The binder covers a mostly helical surface of its target, an HTH hxlR-type domain-containing protein from Actinomycetes, where nonpolar side chains lie among acidic and basic ones. All structures and outcomes here are computed, not measured, and real binding may differ.

Target sequence: MADPDTHDQTADFEHIDDEVCRSFQRSIEIAGRKWSAAVLMASMRGARRFVEYRSRITGISNQLLSQRLGELEGHGLIERVVVPSTPVQISYRPTDKGASLMRVLHPLVEWSVDNDPLNAPPG

Starting antibody Fv: VH: QVQLVQSGAEVKKPGASVKVSCKASGYTSDDQYMHWVRQAPGQGLEWMGRIFPDDGLIKYAPRLQDRVTMTRDTSTSTVYMELSSLRSEDTAVYYCARDEQLYSSDFEYWGQGTTVTVSS VL: DVVMTQSPLSLPVTLGQPASISCKSSQSLGERVIHVSLNWFQQRPGQSPRRLIYEISNRASGVPDRFSGSGSGTDFTLKISRVEAEDVGVYYCMQGSLRSSTFGQGTRLEIK

The predicted pose of the binder on its target:
């Protein structure tokens, strides 16, 4: 008779096959690229203009920021919007898909706050 | 426009529990943090914790974590705060508050407050 | 945990004169890996708190331009350029982060 007190913590993963695993890997590689999560987080918190992203992401170069915004736009996670004004302004904002990804990643954000000592506030 | 409507006033005896509700209404979904903040008579504001209604993940203020429970019902856009083992110092107005943006931690919207009185 | 300390705790002001409220954090709010916001709230008598300033210096919607916020590091200031009768109430600073949120003790502004 099986022990009724045994919990299988992996039960939710029983139905993950190779195809699902490869799809997950592709998604995590988009978000896991250096600076990509920081750009998405800044966007979710209201950064729109290029200088706003740069000011909120310590250590990113202009070249890397431009590159990450372009990559995230190419994946449909951020959209670039031309704001009709004088002078014309460029705005980068999260798409519904990008916002959905950041909501799906919320447990990882909470886990990181609690478990990664490098996320502790500096003195 | 987001509005936060809380349940009515409660009178409780020491050792009881109280459960306060906060219903969000407006165009947007349950994808923002909801916070609970209390204010004892003549005192300042004390953050009690937060819940993300979408996934139900919670962070409690350490001072209250043994007595406070937060839950949500996404079908009604409602969050709940339950405080157990009530003491006279738990007499306060209890507010819910909501962030403007996910991760902004800026408490843009506030409920009307719920008065909880704990008297022996 | 970050402690927020306000001064003064009581602020009598003559109508039309400026007012200034200081808020000091026990730890620097800049240069953090996890974003930390600095916000100001007004609580008029008998009302819920209302957000005045978010992210140090941005006025919330509907807040008059006589309110301004400034500061960095550990030192932050809320200024009212010309106090009006409707400004009576208690003012709170708050640091907000994913880890926790903490309020200052409050500053009671009164017309003398």

Binder residues carry the prefix H: (heavy chain) or L: (light chain), and target residues have none. Numbering is sequential along each chain and follows no antibody scheme. At the start, the heavy-chain loops lie mainly along the target helix from M102 to D114, while the light chain meets R45, V113 and N119. Each trial modifies the best design so far, called the incumbent.

Trial 1 combines R to K at position H:50 with E to M at position L:31. H:R50 forms a salt bridge with E110, whereas L:E31 has no lasting target contact. With these replacements introduced, predicted affinity falls, and the starting design stays. The variant cannot be placed reliably on the target. Lysine may lack the reach and hydrogen-bonding geometry that arginine offers E110, but neither replacement is tested alone.

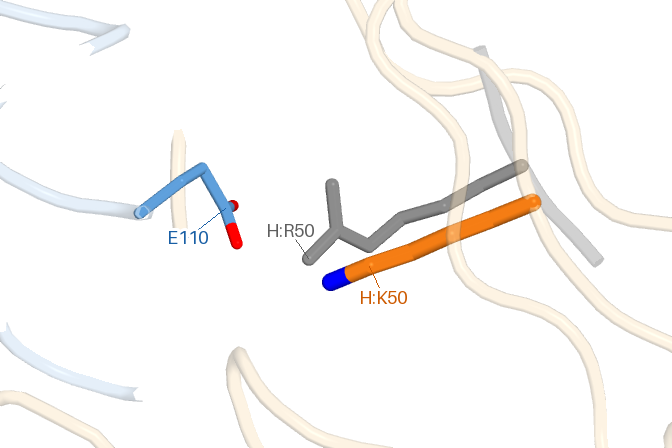
R to K at position H:50 beside E110, with the old side chain gray, the new one orange and target residues blue. Only one of the repeated predictions is pictured each time, with dashes for its possible hydrogen bonds; the text goes by what most predictions agree on, which may be fewer bonds.

Trial 2 changes R to N at position L:32 and V to T at position L:33, both in CDR-L1. The arginine has no regular partner, and the valine grazes N119. Carrying both, the binder is expected to attach far more firmly, and it becomes the incumbent. L:N32 now brushes T58, L:T33 brushes A38, and the backbone of L:G30 gains a hydrogen bond to T58. Such light side-chain contacts suggest that the loop as a whole settles better, though the credit cannot be divided.

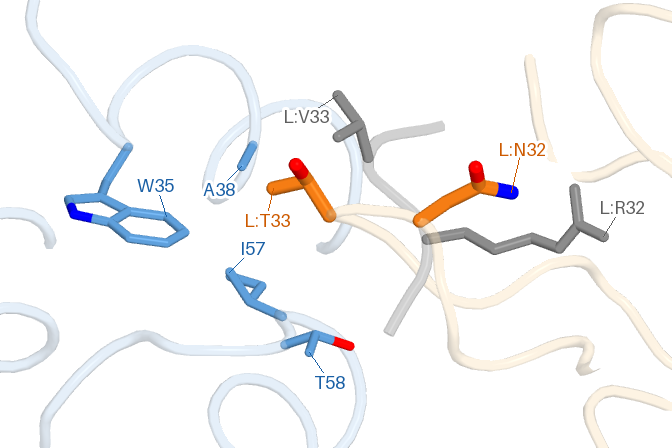
R to N at position L:32 and V to T at position L:33 near A38 and T58, with the old binder laid onto the new pose.

Trial 3 makes the replacement T to V at position L:33, where threonine lightly touches A38. The computed verdict is essentially unchanged binding, so threonine stays. Valine skims A38, R56 and I57. The hydroxyl therefore seems dispensable, which points to L:32 as the main source of the preceding gain, perhaps through removal of a positive charge near a basic part of the target.

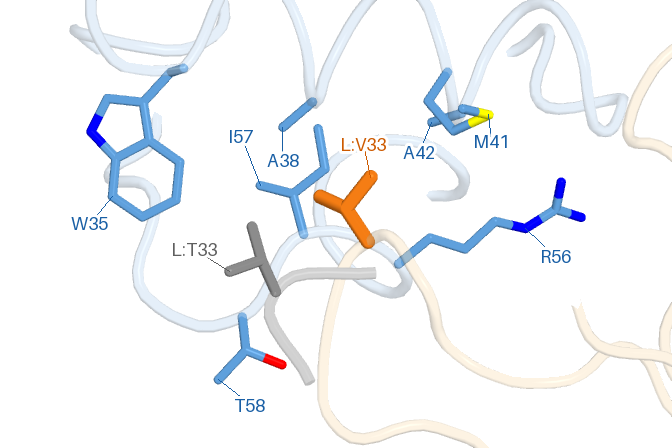
T to V at position L:33, with A38, R56 and I57.

Trial 4 changes Q to R at position H:101, a CDR-H3 residue resting against M44. If we introduce this replacement, what we expect is tighter binding, and it is carried forward. Arginine lies along M44, R45 and G46. Nearby, H:L102 gains contact with M44 and H:Y103 with R45, while H:Y103 leaves M44 and H:F52 leaves R103. The broader packing plausibly outweighs repulsion from the neighboring positive charge of R48.

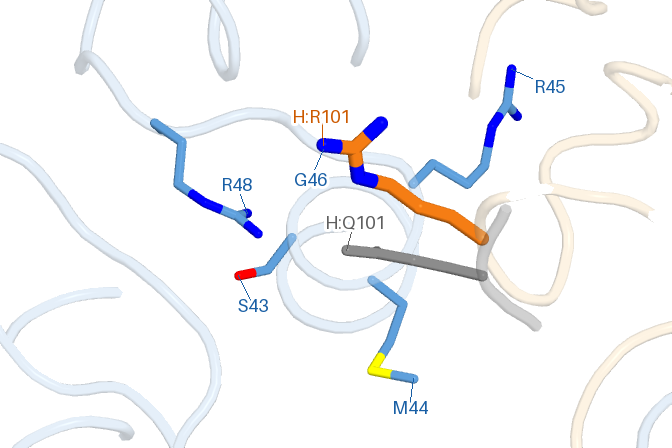
Q to R at position H:101, with M44, R45, G46 and R48.

Trial 5 pairs L to E at position H:102 with S to G at position L:37. The leucine packs against M44 and R103, and the serine just reaches R45. The pair is likely a large setback and is dropped. No dependable pose emerges. Burying a carboxylate against methionine could be costly even with R103 nearby, and glycine could loosen CDR-L1, so either may be responsible.

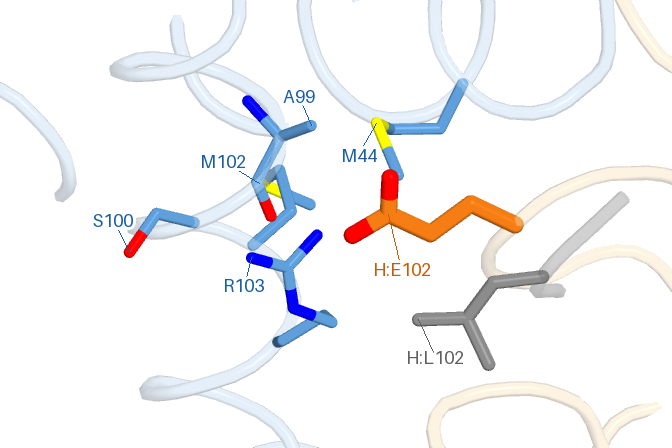
L to E at position H:102 near M44 and R103, with the variant laid onto the earlier pose.

Trial 6 changes D to T at position H:55, where the CDR-H2 aspartate hydrogen-bonds to target H106. Versus the incumbent, this variant is probably much the weaker binder. Threonine keeps no stable contact, and the losses extend to the H:K59 salt bridge with E110, the H:L102 contact with R103 and the H:Y103 bond to the M102 backbone. New links from H:Y33 to E110 and L:E55 to R56 apparently cannot compensate. The aspartate may help align the heavy chain on the helix.

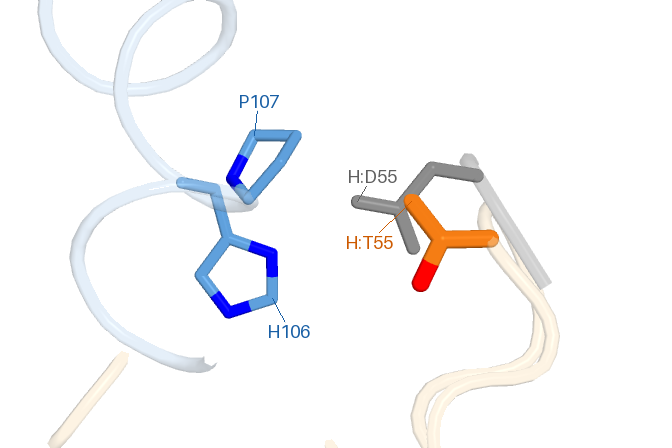
D to T at position H:55, with target H106 and P107.

Trial 7 combines Y to L at position H:33 with S to L at position H:104. The tyrosine both packs against and hydrogen-bonds to target H106, while the serine grazes R45. With the two leucines introduced, predicted affinity falls sharply, and the incumbent stands. The bound arrangement is uncertain. Loss of the ring and hydroxyl beside the histidine is one plausible cause, and crowding near R45 is another.

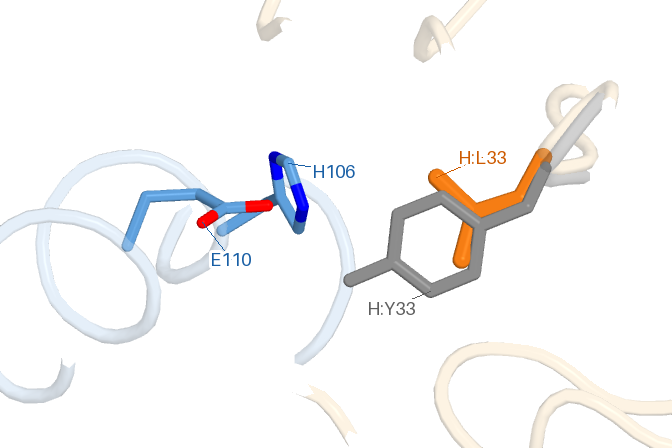
Y to L at position H:33 near target H106 and E110, with the variant laid onto the earlier pose.

Trial 8 changes L to I at position H:102, where leucine touches M44 and R103. Carrying isoleucine, the binder is expected to attach less firmly, so leucine stays. Isoleucine retains M44 but loses R103, although H:Y33 gains a hydrogen bond to E110. Because the two side chains are equal in size and both nonpolar, shape is the likely issue: branching next to the backbone may make it harder to span this patch.

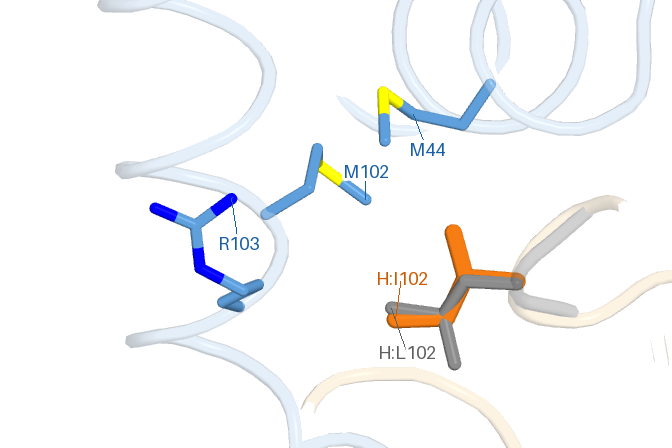
L to I at position H:102, with target M44, M102 and R103.

Trial 9 changes D to V at position H:55, replacing the hydrogen-bond partner of target H106. The computed verdict is greatly reduced binding, and aspartate is retained. There is no trustworthy pose to inspect. Valine resembles threonine in shape and has no side-chain hydrogen-bonding group, so the result is consistent with a need for the carboxylate beside the histidine.

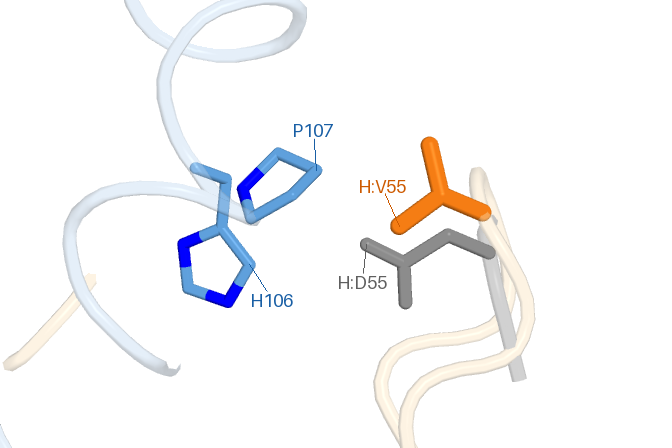
D to V at position H:55, with target H106 and P107.

Trial 10 pairs D to Q at position H:55 with Y to L at position H:103. The aspartate bonds to target H106. The tyrosine nestles among M41, R45, M102, H106 and V109 and hydrogen-bonds to the M102 backbone. If we introduce both, what we expect is far looser binding, and neither is kept. The variant's placement is unresolved. Glutamine removes a charge and adds length, and leucine probably underfills the tyrosine's pocket, but their effects cannot be separated.

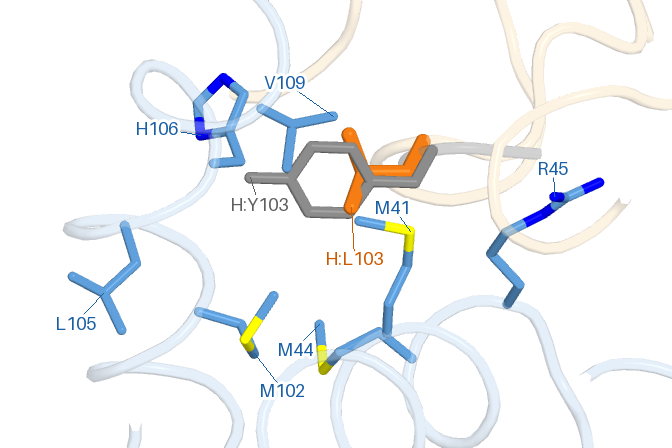
Y to L at position H:103, with target M41, R45, M102, H106 and V109.

Trial 11 changes R to S at position L:99, in CDR-L3, where arginine leans on V113 and hydrogen-bonds to N119. This replacement is likely a major setback, and the incumbent remains. No reliable complex is obtained. Serine is presumably too short to supply either the packing surface or the distant polar group that arginine brings to this end of the site.

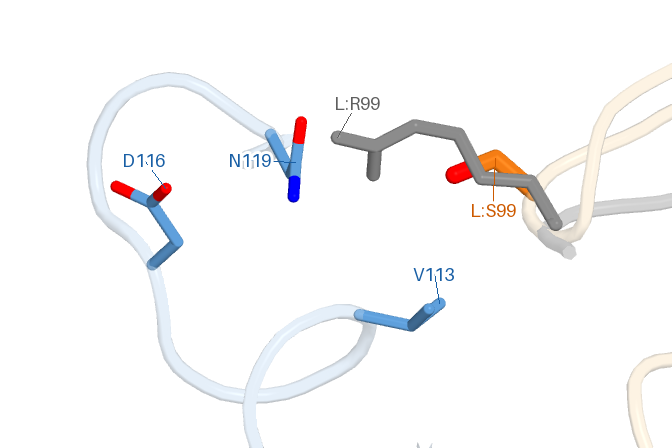
R to S at position L:99, with V113, D116 and N119.

Trial 12 combines D to N at position H:55 with T to V at position L:33. In this incumbent, the aspartate bonds to target H106, while the threonine rests on W35 and shares a backbone hydrogen bond with T58. Versus the incumbent, the variant is probably the weaker binder. Asparagine only brushes H106 and P107, and valine only brushes R45. H:K59 loses E110 and H:L102 loses M44 and R103, although H:Y33 and H:Y103 gain contacts. Since valine is neutral in trial 3, albeit on an earlier incumbent, suspicion falls on the missing carboxylate.

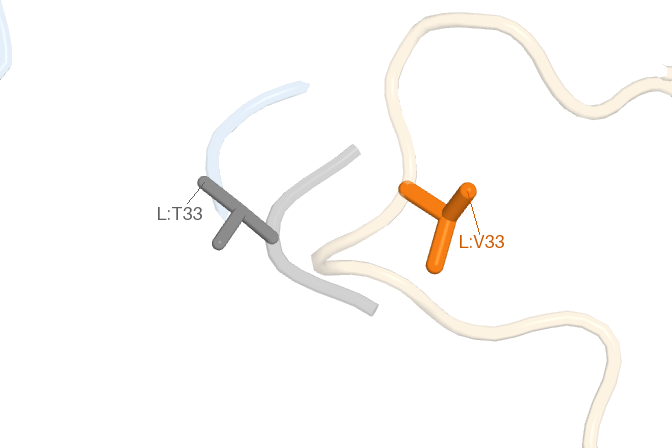
T to V at position L:33, with the old binder laid onto the new pose and no target residue close enough to draw.

Trial 13 changes Y to F at position H:103, removing the hydroxyl from the tyrosine that fills the pocket and bonds to the target's M102 backbone. With phenylalanine introduced, predicted affinity falls, and tyrosine stays. The ring keeps the same neighbors, but the hydrogen bond disappears. That bond seems to matter in its own right, as added contacts from H:Y33 to E110 and H:S104 to R45 do not make up the difference.

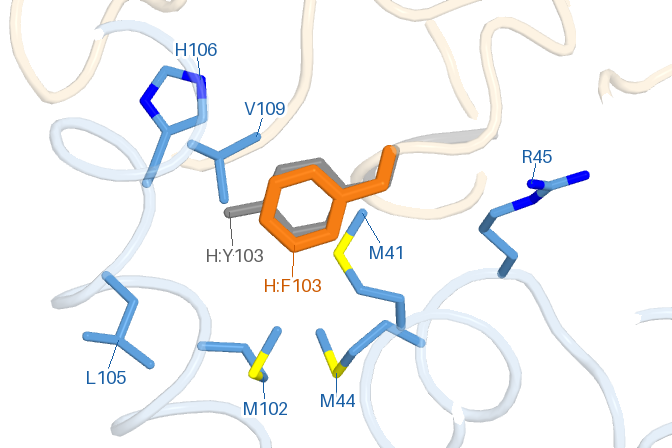
Y to F at position H:103, with target M41, R45, M102, H106 and V109.

Trial 14 changes L to M at position H:102, where leucine lies against M44 and R103. Carrying methionine, the binder is expected to attach more firmly, and it becomes the incumbent. Methionine keeps both partners and also reaches the target's own M102. H:D54 gains R103, H:Y33 bonds to E110, and a backbone hydrogen bond links H:S104 to R45, while L:H35 loses its bond to R45 and its packing on R56. A flexible, unbranched, nonpolar chain probably fits here better than branched leucine and isoleucine or charged glutamate.

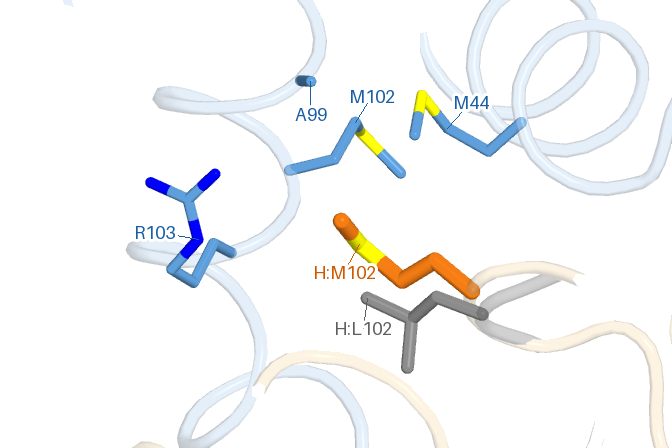
L to M at position H:102, with target M44, A99, M102 and R103.

Trial 15 pairs D to Q at position H:54 with H to W at position L:35. The aspartate lies against R103, and the histidine grazes R45. The computed verdict is about the same binding, so the incumbent is kept. Glutamine still meets R103, tryptophan packs against M41, and L:E55 gains a salt bridge with R56. These gains may be offset by loss of the H:S104 bond to R45 and the L:I34 contact with I57.

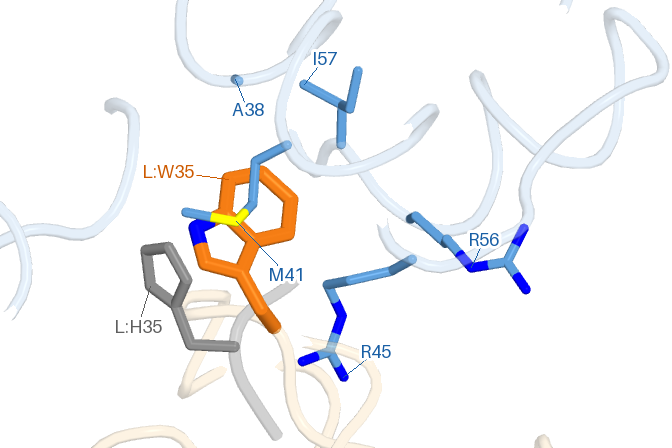
H to W at position L:35, with M41, R45, R56 and I57.

The best design overall is that of trial 14, which carries L:N32, L:T33, H:R101 and H:M102. Its interface is modelled with confidence, and it is predicted to bind far better than the start.

Final sequence: VH: QVQLVQSGAEVKKPGASVKVSCKASGYTSDDQYMHWVRQAPGQGLEWMGRIFPDDGLIKYAPRLQDRVTMTRDTSTSTVYMELSSLRSEDTAVYYCARDERMYSSDFEYWGQGTTVTVSS VL: DVVMTQSPLSLPVTLGQPASISCKSSQSLGENTIHVSLNWFQQRPGQSPRRLIYEISNRASGVPDRFSGSGSGTDFTLKISRVEAEDVGVYYCMQGSLRSSTFGQGTRLEIK

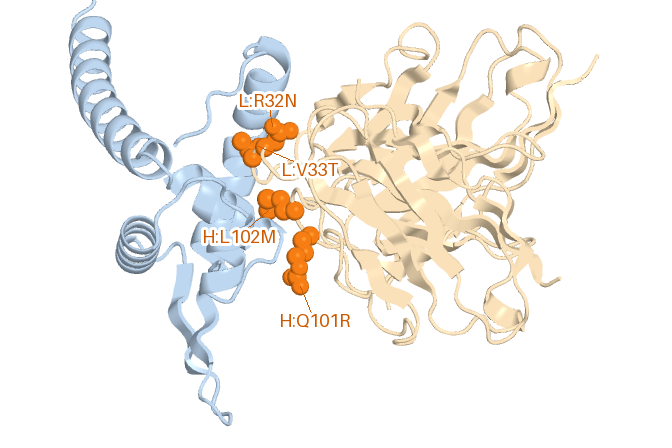
The whole final complex, with the target pale blue, the binder pale orange and side chains that differ from the start as orange spheres.

The predictions favor a binder that fills the patch around target M41, M44 and M102 with CDR-H3: a long arginine at H:101 lying along R45 and G46, a flexible methionine at H:102, and a tyrosine at H:103 supplying both ring and hydroxyl. Around target H106 they favor aspartate at H:55 and, on evidence from a paired replacement, tyrosine at H:33. Complementary charges line the same helix, with H:D31 facing R103, H:R50 facing E110, and H:K59 facing E110 and D114. In the light chain, they favor arginine at L:99 against V113 and probably asparagine over arginine at L:32, while L:33, L:35 and H:54 appear more tolerant. They argue against neutral substitutes at H:55, a short side chain at L:99, loss of the H:103 hydroxyl, and isoleucine or, less certainly, an acidic residue at H:102.